Recognition of a DUF3168 domain by a helical minibinder

A surface that mixes exposed hydrocarbon, backbone amides and charged side chains asks several things of a partner at once. The binder must fit the nonpolar groups closely while compensating any polar group that it deprives of water. This site on a DUF3168 domain-containing protein poses that problem across a helix, neighbouring strands and their loops.

The target sequence is MFKSVSDELFGFFSGLSDFNAVMKREVDGNDKTFLFPIVALEGNTLPLTTYYLGERTPDTKDRSQLNLVVIFWFDQSSYDACCAFADVMVNKIDEKYNFLSASIDYNEESFTYSAMVSFNLL

The starting minibinder, of 84 residues, is SSMLERLQQLLEDLLEMFEWHFVNQAGFDEEDVEDAIDLAREEYAEEIERDVEAGEESLKELYLKHGFKMYAFIEKRLEEIAAQ

The binder meets the site with its first and third helices. Each mutant is compared with the reference, the best design so far, and all mutations are in the binder. The structures and binding effects described here come from computation rather than measurement.

L64D, applied to the third helix, yields a looser predicted binder. The leucine rests against target I38 and Y52, whereas the aspartate mutant has no reliably modelled binding mode. A likely cause is the cost of desolvating a carboxylate between these largely nonpolar side chains.

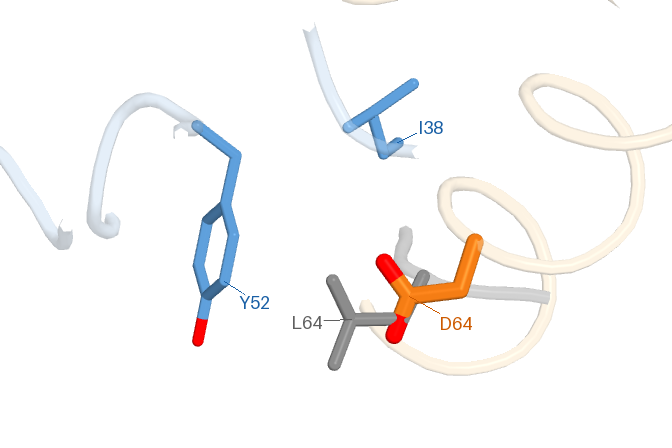
L64D is shown with target I38 and Y52, the old side chain in gray, the new one in orange and the target residues in blue. These views use one predicted model apiece and draw its polar contacts as dashes; the text goes by what most predictions agree on, which may be fewer bonds.

For G67I, also in the third helix, predicted binding worsens greatly. The glycine only grazes target I38, and with isoleucine no convincing complex forms. The absence of a side chain probably lets the helix approach the target loop closely.

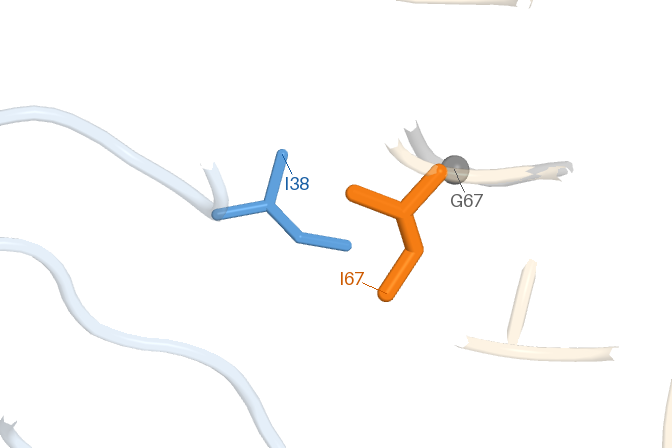
G67I is shown beside target I38, with the mutant laid onto the earlier design's pose.

With Q25R in place in the first helix, predicted binding is stronger, and this mutant becomes the reference. Glutamine lies against target F10 and hydrogen bonds to the backbone of target L35. Arginine keeps both interactions and adds a hydrogen bond to the backbone of target T33, while binder W20 gains contact with target S4. These additions may account for the gain.

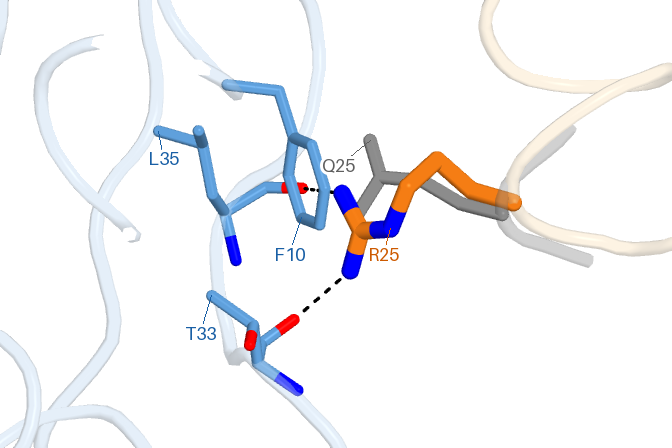
Q25R is shown with target F10, T33 and L35.

Of the reference and L10I+R25W+Y71L, the better predicted binder is by far the reference. There, binder L10 touches target G54 and E55, binder R25 bonds to the target backbone, and binder Y71 covers target P37, I38, V39 and L41. The mutant cannot be placed with confidence, and the loss cannot be assigned to any one mutation.

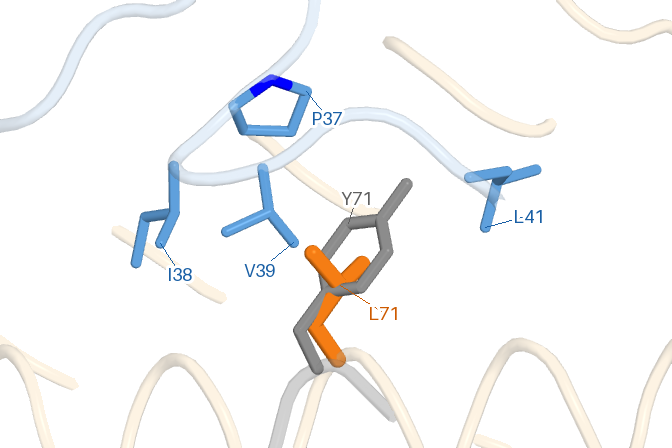
Y71L is shown with target P37, I38, V39 and L41.

F18I alone yields a much looser predicted binder. This first-helix phenylalanine meets target P37 and I38, and its replacement leaves the binding mode uncertain. In this background, the shorter, branched side chain may not make up for the ring's packing.

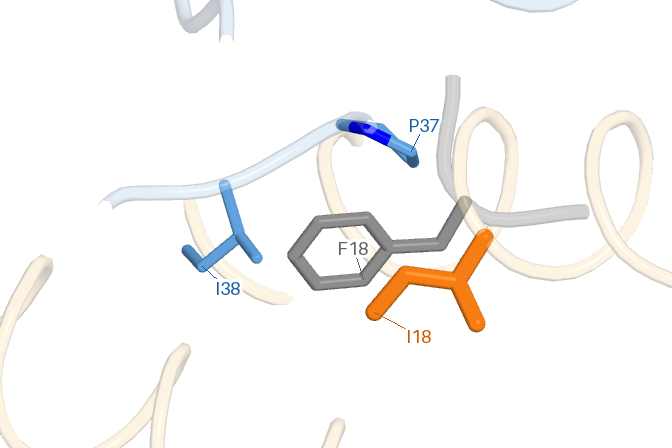
F18I is shown with target P37 and I38.

For F18I+R25Q+A26E, all in the first helix, predicted binding improves greatly, and all three mutations pass into the reference. Binder I18 touches target P37, and the restored Q25 bonds to the backbone of both target T33 and L35. Where alanine has no lasting contact, binder E26 forms a salt bridge with target K32. Binder M17 also gains target S6, while binder W20 loses target S4. The charge pair is an attractive explanation, but no mutant isolates it. Evidently F18I, harmful alone, can be accommodated in a different setting.

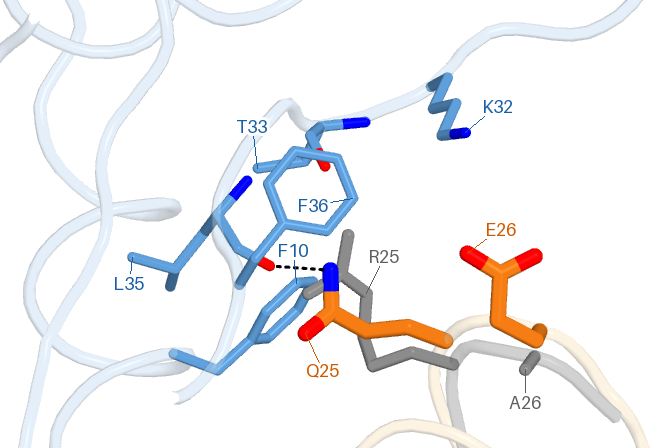
R25Q and A26E are shown with target F10, K32, T33, L35 and F36.

With Y71L in place in the third helix, modelled binding is much weaker. Tyrosine spans target P37, I38, V39 and L41, but leucine reaches only I38 and L41, and binder L10 loses target G54. Hydrophobicity alone seems insufficient where a broad ring can cover the whole stretch.

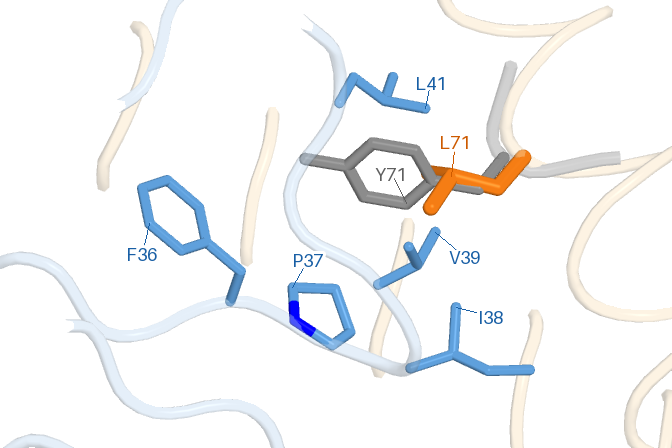
Y71L is shown with target F36, P37, I38, V39 and L41.

Between the reference and I18R, the prediction strongly favors the reference. Isoleucine sits against target P37, while the arginine mutant finds no dependable orientation. The proline ring offers nothing to compensate a charge, which plausibly explains the loss.

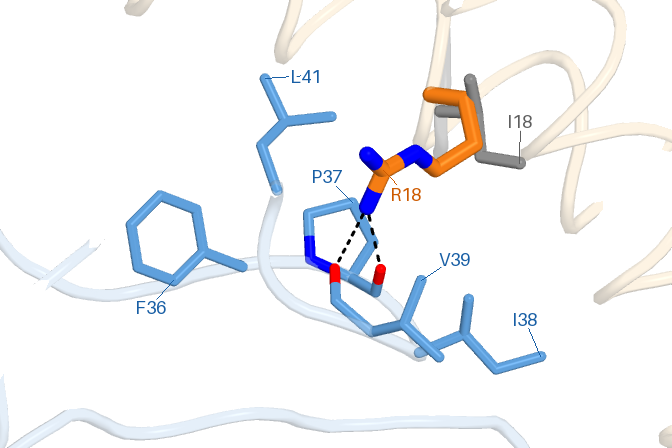
I18R is shown with target F36, P37, I38, V39 and L41.

M17W+Y63N+Y71I yields a far looser predicted binder. In the reference, binder M17 nestles among target V5, S6, Y51 and L53, and binder Y63 lies against target Y52 and L53, hydrogen bonding to the latter's backbone. The mutant has no well-defined complex. Crowding at position 17 and removal of the rings at 63 and 71 could each contribute.

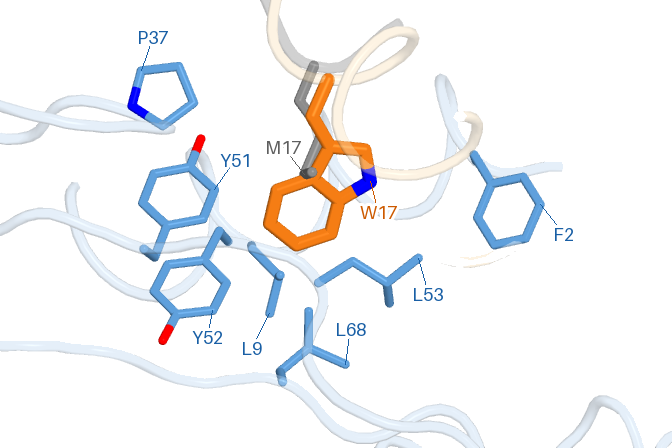
M17W is shown with nearby target residues, including F2, P37, Y51 and L53.

For L10V, in the first helix, predicted binding worsens. Leucine reaches target G54 and E55, whereas valine makes no persistent contact, and the salt bridge from binder R6 to target E55 disappears. Valine, one carbon smaller, appears too short to reach this loop.

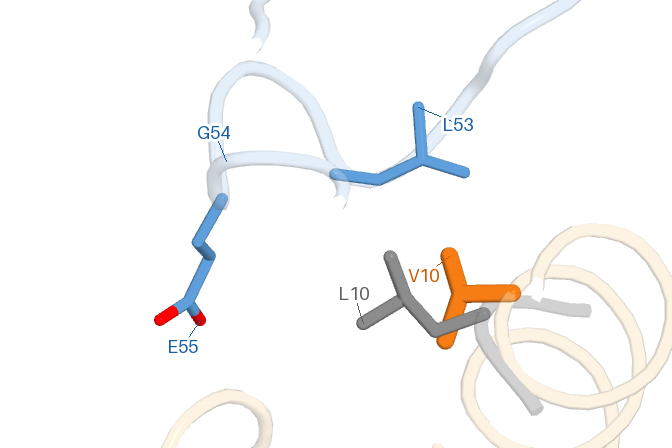
L10V is shown with target L53, G54 and E55.

With E26R+L64I+A72V in place, binding is expected to be much weaker. Arginine replaces the glutamate paired with target K32, isoleucine alters the shape presented to target I38 and Y52, and valine adds bulk where alanine just brushes target L41. No reliable complex emerges. Charge repulsion is plausible, but cannot be separated from the effect of adding two beta-branched residues to the third helix.

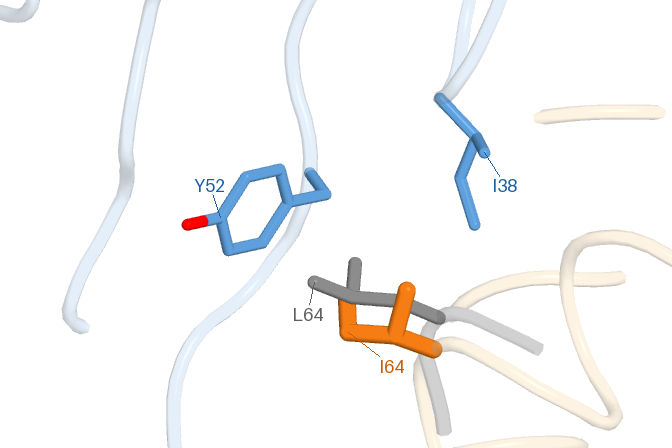
L64I is shown with target I38 and Y52.

Of the reference and I18M, neither is clearly the better predicted binder, so isoleucine stays. Both side chains touch target P37, although in the mutant binder L10 loses target G54. Flexible, nonpolar methionine apparently serves the proline about equally well.

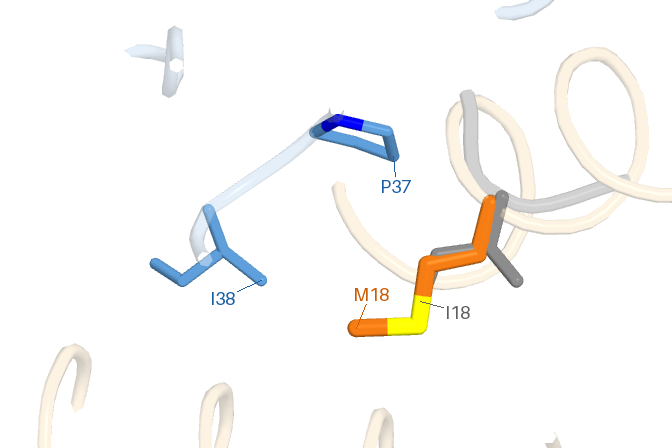
I18M is shown with target P37 and I38.

Q25H yields a much looser binder in the model. Glutamine contacts target F10 and bonds to the backbone of target T33 and L35, while histidine leaves the complex unresolved. Its rigid ring probably cannot position hydrogen bond donors as the flexible glutamine and arginine do.

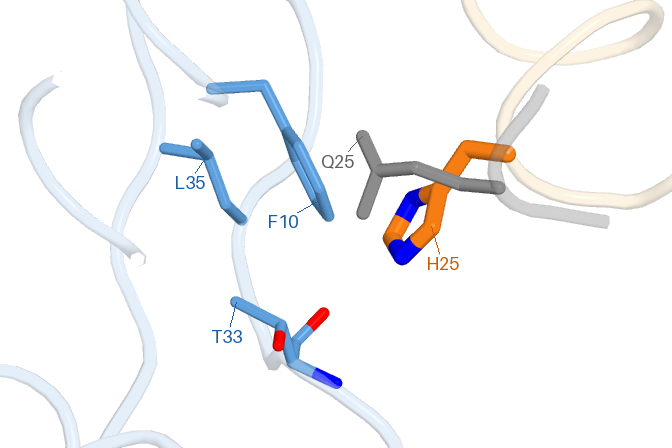
Q25H is shown with target F10, T33 and L35.

For L14F, in the first helix, computed binding worsens sharply. Leucine presses against target I38, and the phenylalanine mutant has no trustworthy placement. Since binder L64 and Y71 also converge on that isoleucine, there may be little room for a ring.

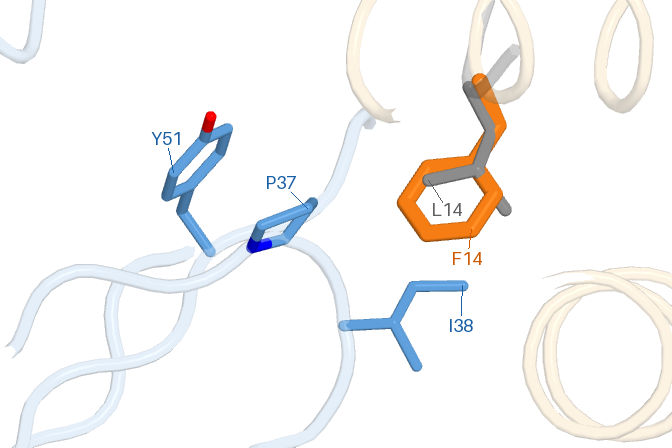
L14F is shown with target P37, I38 and Y51.

With F68Q in place in the third helix, predicted binding is about the same, and the reference stands. Phenylalanine touches target V39, while glutamine touches both target I38 and V39. An aromatic ring therefore seems dispensable here, and a neutral polar group tolerable.

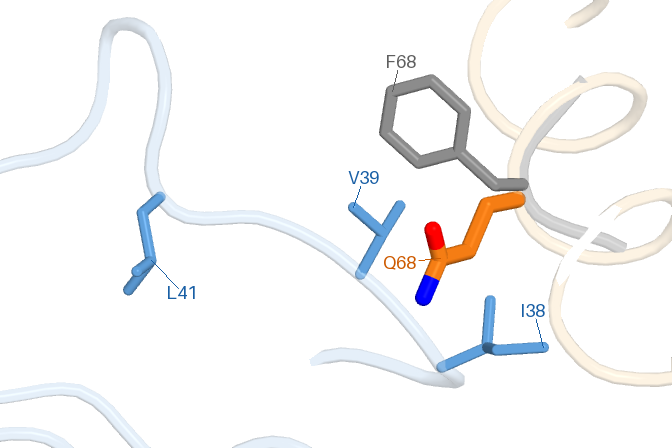
F68Q is shown with target I38, V39 and L41.

Between the reference and W20R+Y63M+E75W, the reference is predicted to bind far better. Binder R20 trades tryptophan's packing against target S6, D7 and F10 for a salt bridge with D7. Binder M63 keeps target Y52 but loses the packing and backbone bond to target L53, and binder W75 touches target L41 as glutamate does. Elsewhere, binder I18 gains target I38 and binder N24 bonds to target D7, but binder Q25 and E26 lose their backbone bonds and salt bridge. The new interactions apparently fail to repay these losses, though no single mutation can be blamed.

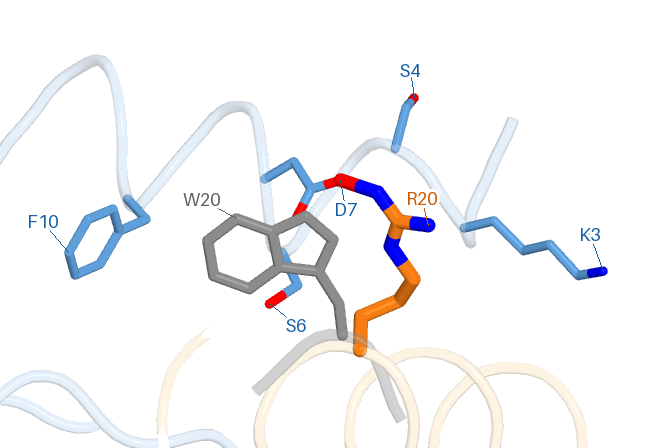
W20R is shown with target K3, S4, S6, D7 and F10.

F68I yields a tighter predicted binder and becomes the reference. Isoleucine keeps phenylalanine's contact with target V39 and adds target I38. Glutamine reaches the same pair without benefit, so the contacts alone do not explain the gain. A compact aliphatic side chain may simply match these aliphatic partners better.

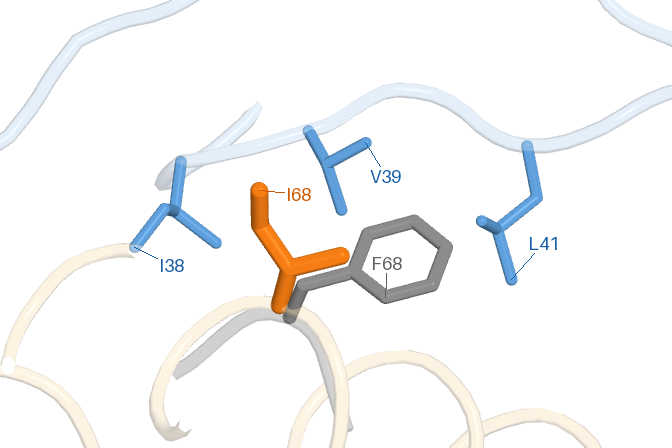
F68I is shown with target I38, V39 and L41.

The best design overall is thus F18I+A26E+F68I relative to the start, with a confidently modelled interface and much better predicted binding.

Its sequence is SSMLERLQQLLEDLLEMIEWHFVNQEGFDEEDVEDAIDLAREEYAEEIERDVEAGEESLKELYLKHGIKMYAFIEKRLEEIAAQ

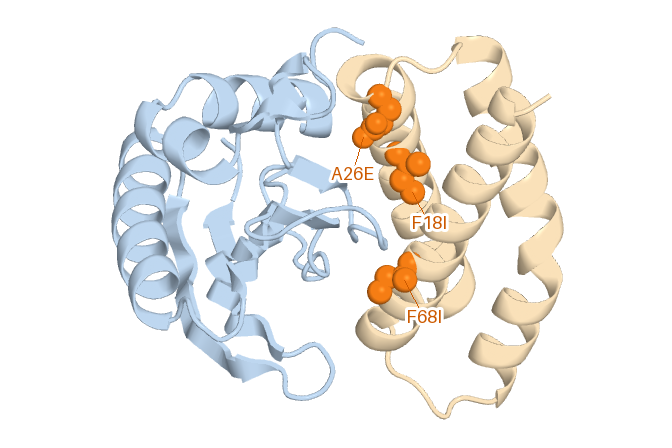
The whole final complex is shown with the target in pale blue, the binder in pale orange and the side chains that differ from the start as orange spheres.

The predictions favor a binder that encloses target P37, I38, V39 and L41 in closely fitted, largely nonpolar side chains. On the binder, this means leucine at 14 and 64, isoleucine or methionine at 18 in the final background, glycine at 67, isoleucine at 68 and a broad tyrosine at 71. Leucine is also preferred to valine at 10. Binder M17, W20 and Y63 extend the interface over the target's helix and strand, although they are varied only in combination with other positions.

Around this core, the favored polar groups have definite partners: a flexible hydrogen bond donor at binder position 25 for the backbone of target T33 and L35, and probably a carboxylate at 26 for target K32. The predictions disfavor arginine at 18 and aspartate at 64, where charge meets nonpolar surface, as well as added bulk at 14 or 67, histidine at 25 and a smaller aliphatic residue at 71.